Side-chain replacements in a nanobody modelled against a Paraclostridium PRD domain-containing protein

An arginine projected from a helix of the target, a PRD domain-containing protein from Paraclostridium, offering a charged tip for polar partners and a long stem for packing. A nanobody (VHH) of 124 residues was modelled against the surface around it. All structures, and every verdict on whether binding rose, fell or held, came from computation rather than measurement.

Target sequence: MDIRLATLHQAGIIDKQTLLYLRNIVIKLKGIGIEENSDDMQRMITHFAMAISRQQKCEVAYEMEDFLYEEVKKDKYYKESLRLWEDIQIDIPIEFSENEKKFMILHLCTLINNK

Starting binder: EVQLVESGGGLVRAGGSLRLSCAASLRTFDIFIDAMGWFRQDPGKEREFVAAILTFRNITSYPDSVKGRFTISKDNARNAVYLQMNNLKPEDTAVYYCAVALILSRTAEKYAYWGQGTQVTVSS

Co-folded model of the target and the binder:
């Protein structure tokens, strides 16, 4: 995981502040029993890095279609994922749009389901 | 970039079944393909949404016209998706295209890479 984050920074995809923030998120998620080197963690961290970058550049992701977020809200771990996001977002270096939050909840649900 | 290869099309009688396959041959480090789907098209018409699936979750979407008859499934080890088509009807006759997107969508415009298509013909 740390090699992947360093690679994203060296490629200019994320800045130093974002690199340090994401390192702390990986530590936090590992501390609650989420596997650091899983495909789902790699997918989530890469998405999170890209989402932070998009918002720093004032870029907009495609909207999550309502049918997908309705499936996310039905997830057994939806409420746990919301609470985890609230904890994560406290130290985010930029403000997250509601659309980007929806994608983060999808990824957090996926991590918790496969814990 | 990404190359998609469809297979499994052909001629079948109404009420029969076919299974389409689509394999993605390439992925770059900087691109996550989060969704794969199937569309179909009659000559001179726009592509019609048939099925889609998230590659990392078992979340699927279908239009009413195929719901209950068609099933999309995935094989992440092969970067492949399948479309099981049961109880086929003459109106299912079309060229079927596999496509990939960065986000799960029912809209063809969200799909960045497309296969060349496979013909499905359902006779009476």
């Amino acid at each position: 995981m740390d090699i992947r984050l360093a690679t994203l920074h060296q490629a200019g995809i994320i800045d130093k502040q974002t690199l340090l923030y994401l390192r702390n998120i990986v530590i936090k998620l590992k501390g609650i029993g989420i596997e650091e080197n899983s495909d789902d963690m790699q997918r989530m961290i890469t998405h999170f890095a890209m989402a932070i970058s998009r918002q720093q550049k004032c870029e907009v992701a495609y909207e999550m279609e309502d049918f997908l977020y309705e499936e996310v809200k039905k997830d057994k771990y939806y409420k746990e994922s919301l609470r985890l996001w609230e904890d994560i977002q406290i130290d985010i270096p930029i403000e997250f749009s509601e659309n980007e939050k929806k994608f983060m909840i999808l990824h957090l649900c996926t991590l918790i389901n496969n814990k | 970039e990404v190359q998609l290869v469809e297979s499994g099309g052909g001629l079948v009688r109404a009420g029969g079944s076919l299974r389409l396959s689509c394999a993605a041959s390439l992925r770059t480090f900087d691109i996550f393909i989060d969704a794969m789907g199937w569309f179909r098209q009659d000559p001179g018409k726009e592509r019609e949404f048939v099925a889609a699936i998230l590659t990392f979750r078992n979340i699927t979407s279908y239009p009413d016209s195929v719901k209950g008859r068609f099933t999309i499934s995935k094989d992440n080890a092969r970067n492949a998706v399948y479309l099981q088509m049961n109880n086929l009807k003459p109106e299912d006759t079309a060229v079927y295209y596999c496509a990939v997107a960065l986000i799960l969508s029912r809209t063809a415009e969200k799909y960045a890479y497309w296969g060349q298509g496979t013909q499905v013909t359902v006779s009476s």

Numbering ran sequentially along each chain, without an antibody scheme. At the start, that arginine, target R43, met binder F32 and D34 in CDR1 and F56 in CDR2. CDR2 also reached target L106, T110 and D75, while CDR3 lay against target Y62, E65, F67 and F103. Each candidate was made from the best design so far, the current lead, and all replacements were in the binder.

The first candidate carried D30L in CDR1 and L102D in CDR3, where neither original residue held a steady contact. With these replacements, the binder was predicted to bind better, and it became the lead. L30 packed on target T7 and L8, while D102 found no steady partner. Binder F29 gained a backbone hydrogen bond to target R4, and binder K110 a salt bridge to target E65. Leucine plausibly suited the patch around L8 better than a charge did, although neither replacement was tested alone.

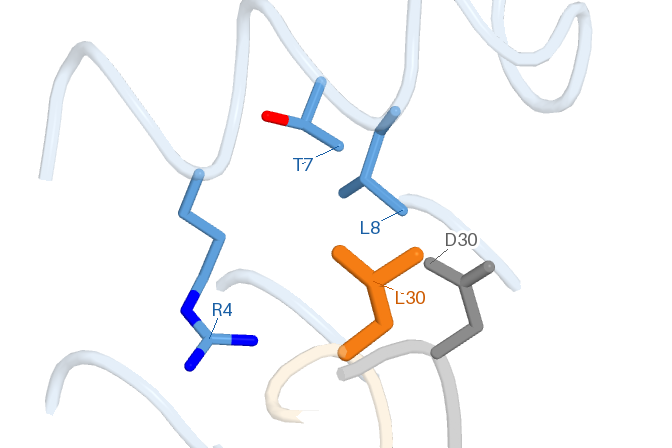
D30L near target R4, T7 and L8, the old binder laid onto the new pose, with the old side chain gray, the new orange and target residues blue. In every panel, a dashed line is a polar contact in that particular model; the description keeps to bonds found in a majority of the models.

The next candidate combined D34N, S61D and I103V. D34 had formed a salt bridge with target R43, S61 in CDR2 had rested on target F67, and I103 in CDR3 on target L68 and F103. Modelled binding was tighter, and all three were carried forward. N34 hydrogen-bonded to R43 and packed against it, D61 stayed on F67, and V103 lay against target Y62 and F103. Binder D102 also gained a hydrogen bond to target H47. A neutral amide could evidently serve beside the arginine, but the credit remained shared.

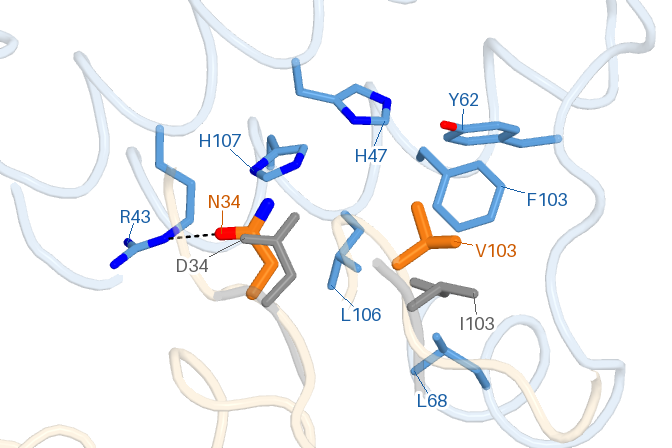
I103V and D34N among target R43, H47, Y62, L68 and F103.

F29S, F32L, D102L and Y111W followed. F29 had bonded through its backbone to target R4 and packed on R4 and T7, and F32 had lain on target R4, Q42 and R43. D102 had touched target H47 and Y62, whereas Y111 had no steady partner. This variant was a stronger predicted binder and took the lead. L32 settled against target R43, T46, H47 and M50. S29 kept the backbone bond, the restored L102 packed on Y62, and W111 made no steady contact. Binder I33 (through its backbone) and T55 now hydrogen-bonded to R43, and N34 to H47. Leucine may have fitted along the helix better than a ring, drawing its neighbours into bonding range.

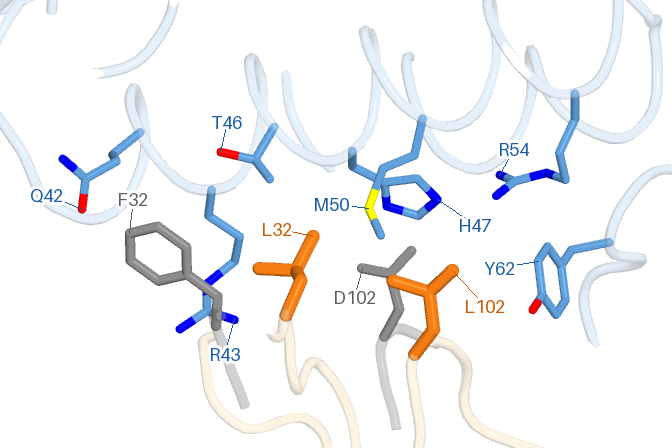
F32L and D102L with target R43, T46, H47, M50 and Y62.

N34D and D61S restored two starting residues, where N34 had bonded to target R43 and H47 and D61 had touched target F67. Compared with the current lead, the prediction was worse. D34 regained its salt bridge but lacked the bond to H47, S61 remained on F67, and binder L32 lost R43. An amide, which both donates and accepts hydrogen bonds, may have linked R43 and H47 better than a carboxylate, though position 61 could also have contributed.

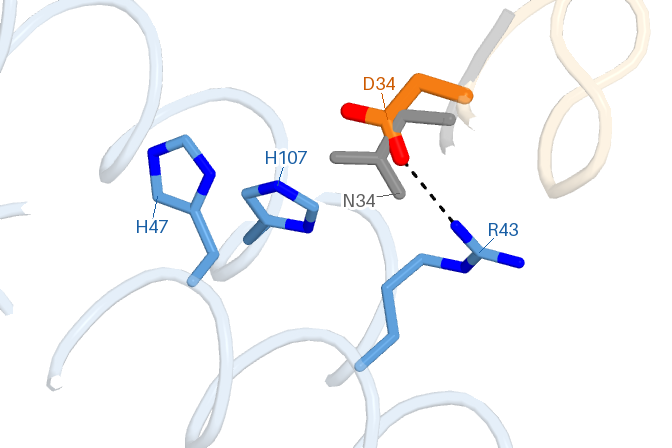
N34D beside target R43, H47 and H107.

Another candidate joined S29E, L32S, N34L and L54I. S29 had bonded to target R4, L32 and N34 had engaged the R43 helix, and L54 in CDR2 had packed on target L68. Against the target, these made for a far worse binder in the model. E29 and S32 held no steady contact, L34 only grazed target F103 and L106, and I54 kept L68. Binder I33 and T55 lost their bonds to R43. Serine was probably too small to replace the packing, and a leucine side chain could not hydrogen-bond.

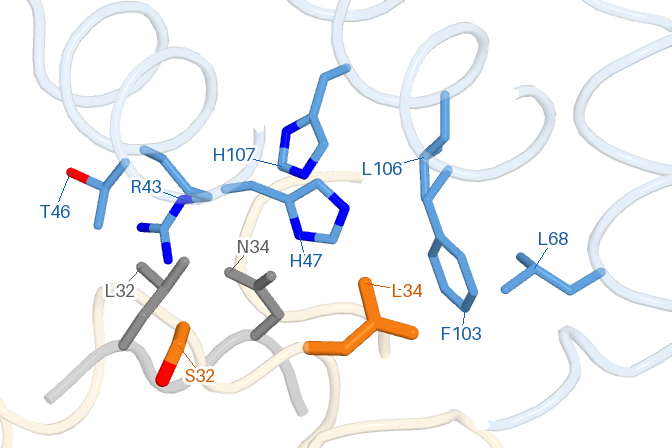
N34L and L32S with target R43, T46, H47, F103 and L106.

L30I, L54W and F56M altered three hydrophobic residues. L30 had brushed the target between R4 and I13, L54 had touched target L68, and F56 had spanned target R43, L106, H107 and T110. Swapping them in left a weaker predicted binder. I30 packed on L8 and I13, and W54 reached target L68, F103 and L106, but M56 retained only R43. Losing the ring's broad packing perhaps outweighed the added contacts.

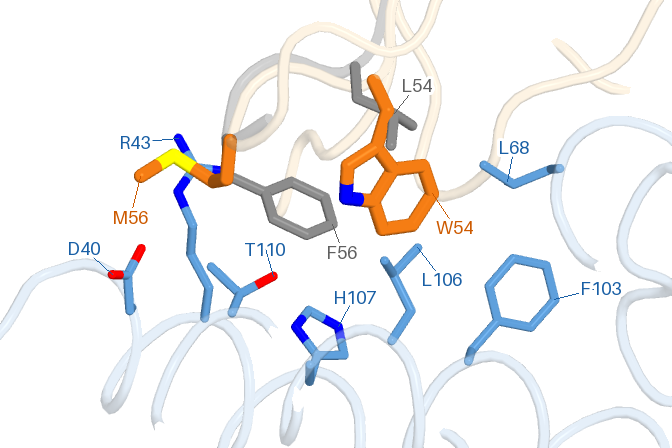
F56M and L54W near target R43, L68, F103, L106, H107 and T110.

T55H and S105D replaced hydroxyl-bearing residues that had hydrogen-bonded to target R43 and E65, respectively. For this pair, predicted binding ended up far worse, and no reliable pose emerged. Histidine might have crowded R43, and aspartate might have repelled E65, but no contacts were available to confirm either idea.

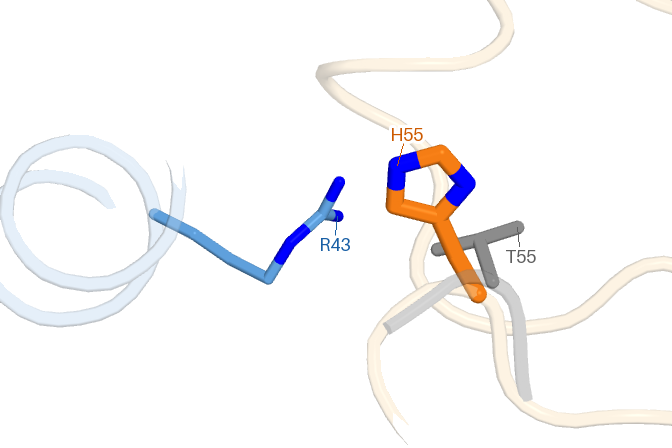
T55H beside target R43, the variant laid onto the earlier design's pose.

L30K and R106K placed lysines where L30 had lightly met the patch around target L8 and binder R106 had bonded through its backbone to target E65. The modelled complex was much looser than the lead's. K106 preserved the backbone bond, whereas K30 had no steady contact, and binder L32 and N34 both lost target H47. A charge at position 30, near target R4 and a hydrophobic patch, may have unsettled CDR1.

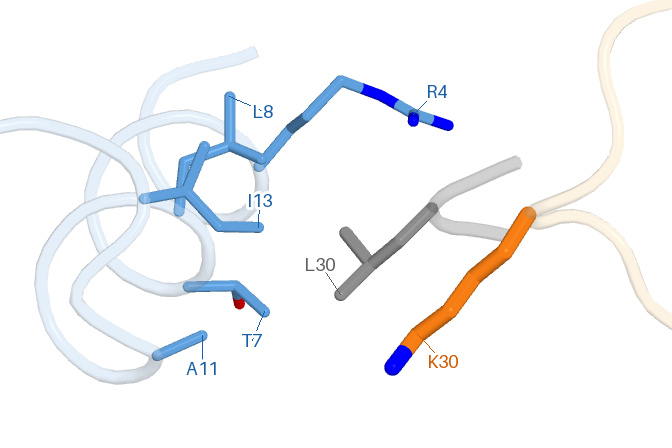
L30K near target R4, T7, L8, A11 and I13.

I33S, L54M and D61S were then combined. The backbone of I33 had bonded to target R43, while L54 and D61 had touched target L68 and F67. The variant was a far weaker predicted binder. M54 and S61 kept those partners, but the pose shifted, S33 made no steady contact, and binder L32 left R43 and T46. The isoleucine side chain may have supported the loop's shape.

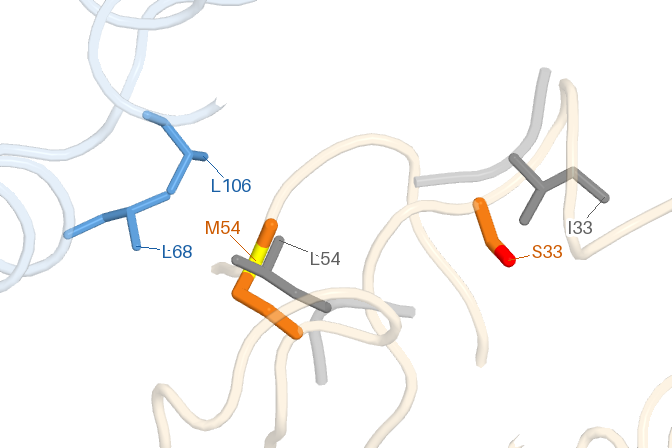
L54M and I33S, with target L68 and L106.

S29W, L32H, N34Q and F56E changed the residue bonded to target R4 together with three that had touched target R43. Relative to the lead, the computed outcome was far worse, and the binder could not be placed with confidence. Trading hydrophobic packing at 32 and 56 for polar groups was one possible cause.

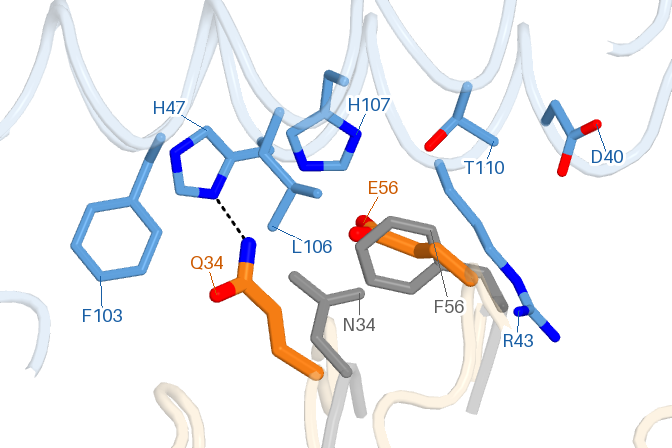
F56E and N34Q with target D40, R43, H47, L106 and H107.

L32D and N34R introduced charges where L32 had packed from target R43 to M50 and N34 had linked R43 with H47. They made for a much poorer binder in the prediction. D32 scarcely reached R43, and R34 bonded to and packed on H47 but no longer engaged R43. Binder I33 also lost its bond. Aspartate probably could not supply leucine's packing, and a second arginine may have been repelled by the target's own.

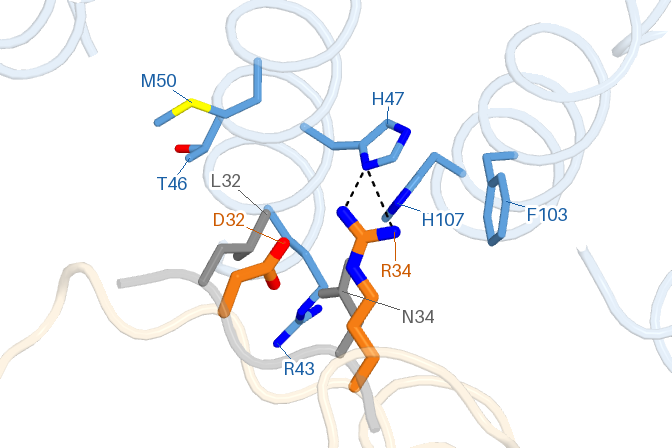
N34R and L32D against target R43, T46, H47 and M50.

I33V, N34L, T55G and R106P came next. The first three positions had hydrogen-bonded to target R43, and the backbone of binder R106 to target E65. Introducing them left predicted binding far weaker, with no trustworthy pose. Leucine and glycine lacked side-chain bonding groups, and proline lacked a backbone NH, so several polar links may have failed together.

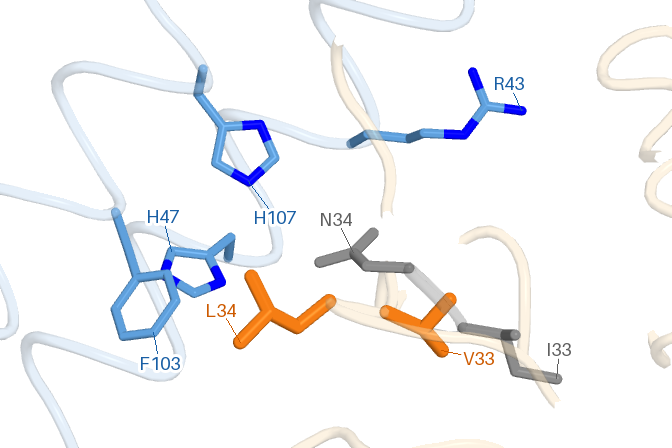
N34L and I33V near target R43, H47, F103 and H107.

N34Q, V103Y and R106L replaced residues that had met, respectively, target R43 and H47, target Y62 and F103, and target E65. Here the binder was expected to bind far worse, and its position was unresolved. The longer amide or the bulky tyrosine may have overfilled its space, although neither was isolated.

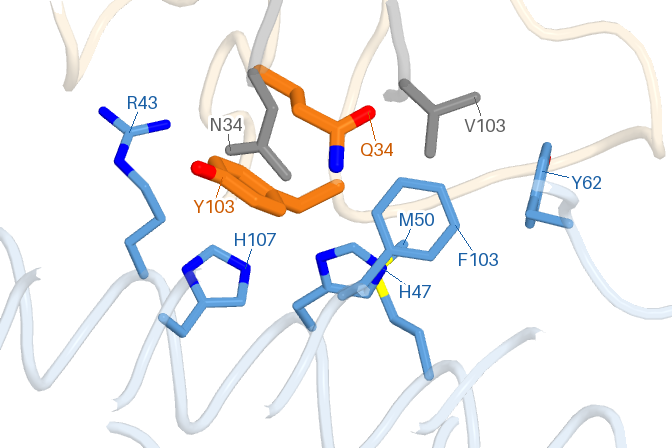
V103Y and N34Q with target R43, H47, Y62 and F103, the variant laid onto the earlier design's pose.

S29E, L30F, L32K and S105G altered the CDR1 stretch that had faced target R4, L8 and the R43 helix, and a serine that had bonded to target E65. Binding was likely to be much looser, according to the model, which found no dependable pose. Lysine near R43 and the missing hydroxyl at 105 were both possible liabilities.

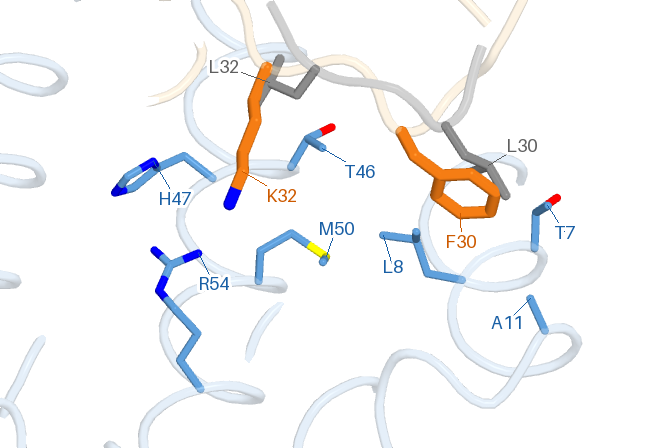
L32K and L30F with target T7, L8, T46, H47, M50 and R54.

L32F and I33K changed the leucine lying on target R43, T46, H47 and M50 and its neighbour, whose backbone had bonded to R43. This variant was a far weaker binder by computation. F32 returned to target R4, Q42 and R43, and K33 only skimmed R43. Binder N34 lost its bond to H47, and T55 its bond to R43. The ring apparently could not take leucine's place, though the lysine may have shared the blame.

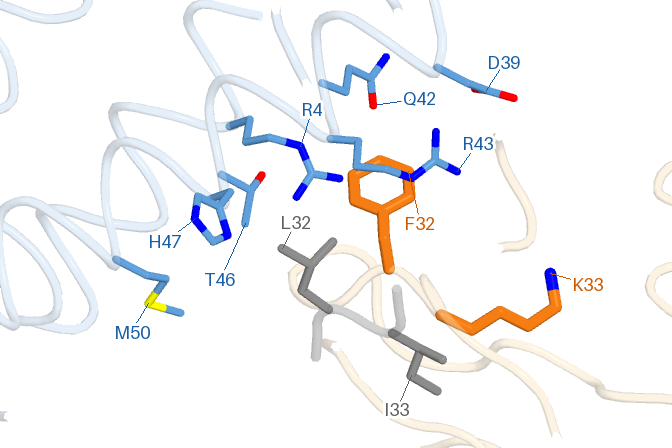
L32F and I33K near target R4, Q42, R43, T46, H47 and M50.

L32H, I33F and D61Y put rings at the same two positions on the R43 helix and at the one resting on target F67. Set against the lead, the predicted result was worse. H32 touched only target Q42 and R43, F33 had no steady partner, and Y61 stayed on F67. Binder R106 gained a salt bridge to target E65, which seemingly did not offset the loss of H47 by positions 32 and 34.

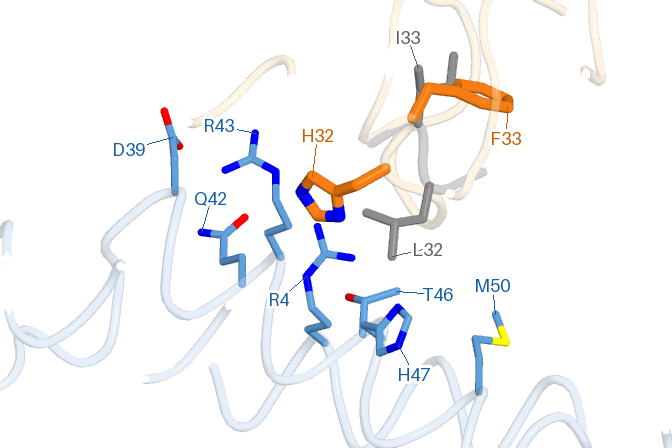
L32H and I33F among target Q42, R43, T46, H47 and M50.

L54V and R57L lay in CDR2. L54 had packed on target L68, while R57 had formed a salt bridge with target D75 and bonded to and packed on target T110. The pair made for a far worse predicted binder, with no credible pose. Leucine could reproduce neither polar interaction, a plausible cause, though the shorter valine may also have mattered.

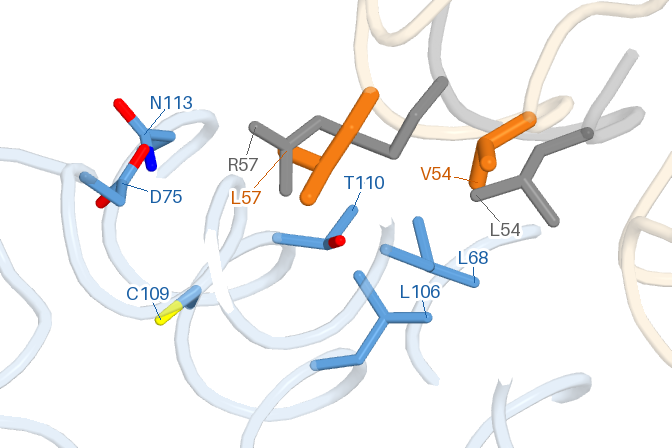
R57L and L54V with target L68, D75, L106 and T110.

S29W and L104F enlarged residues that had touched target R4 and F67, respectively. Exchanging them left a much weaker binder in the model. F104 packed on target E65 and F67, but W29 had no steady contact. Binder I31 took up R43, while L32 lost R43 and H47, suggesting that CDR1 had slipped out of register.

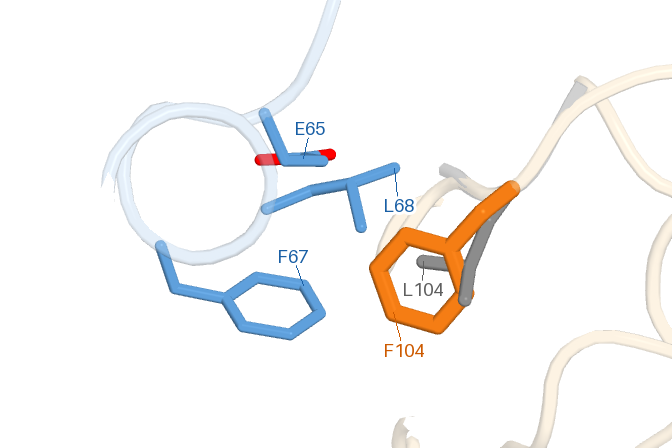
L104F beside target E65, F67 and L68.

S29F, L32F, D61S and V103I reinstated starting residues at positions that had met target R4, the R43 helix, F67, and Y62 with F103. With these reversions, predicted binding ended up far worse. F29 had no steady partner, F32 touched only target T46, S61 kept F67, and I103 added target L68. Binder N34 lost its bond to H47, again pointing to a poorer CDR1 fit.

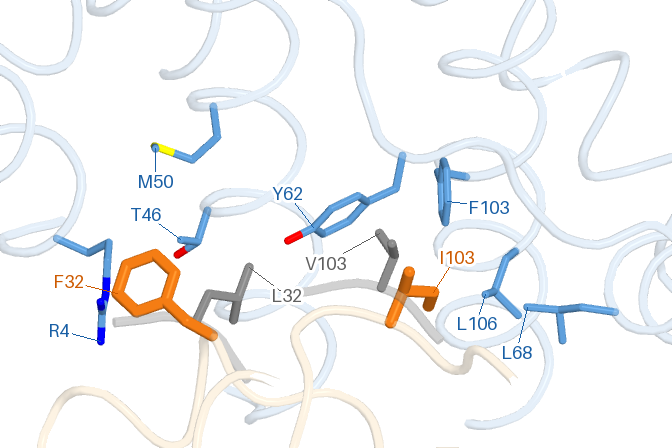
L32F and V103I with target T46, M50, Y62, L68 and F103.

The best design overall was therefore the third candidate, which differed from the start by F29S, D30L, F32L, D34N, S61D, I103V and Y111W. It was predicted to bind far better than the starting nanobody, with a confidently modelled interface.

Final binder: EVQLVESGGGLVRAGGSLRLSCAASLRTSLILINAMGWFRQDPGKEREFVAAILTFRNITDYPDSVKGRFTISKDNARNAVYLQMNNLKPEDTAVYYCAVALVLSRTAEKWAYWGQGTQVTVSS

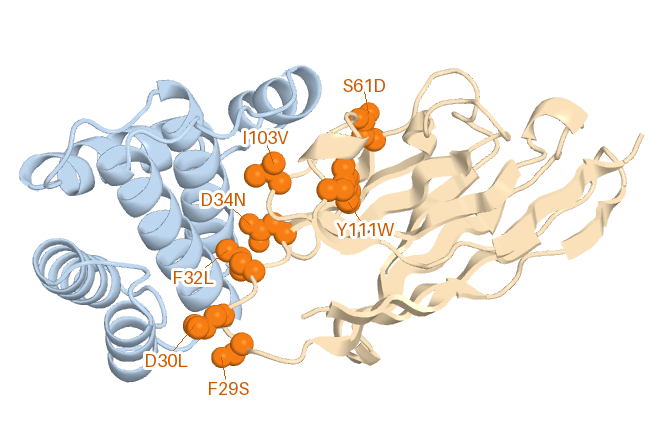
The whole final complex, with the target pale blue, the binder pale orange and side chains that differ from the start as orange spheres.

The predictions favored a binder that surrounded target R43 and H47 with close packing and neutral hydrogen bonds: leucine at 32, asparagine at 34, threonine at 55, and isoleucine at 33 with its backbone facing the arginine. Nearby, they favored a small serine at 29 and leucine at 30. In CDR2, the preferred design placed an aromatic ring at 56 across target R43, L106, H107 and T110, arginine at 57 against target D75, and aliphatic residues at 54 and 59 on target L68. In CDR3, leucine, valine and leucine at 102 to 104 covered target Y62, F103 and F67, while binder S105 and the backbone at 106 bonded to target E65. The contacts left any benefit of D61 or W111 unexplained.

The predictions disfavored rings or polar groups at 32, charged or larger residues at 34, bulk at 29, and removal of the ring at 56 or the charge at 57. A new salt bridge or extra packing did not rescue candidates whose hold on the R43 helix had loosened. Because replacements always came in groups, these preferences applied more firmly to combinations than to any single residue.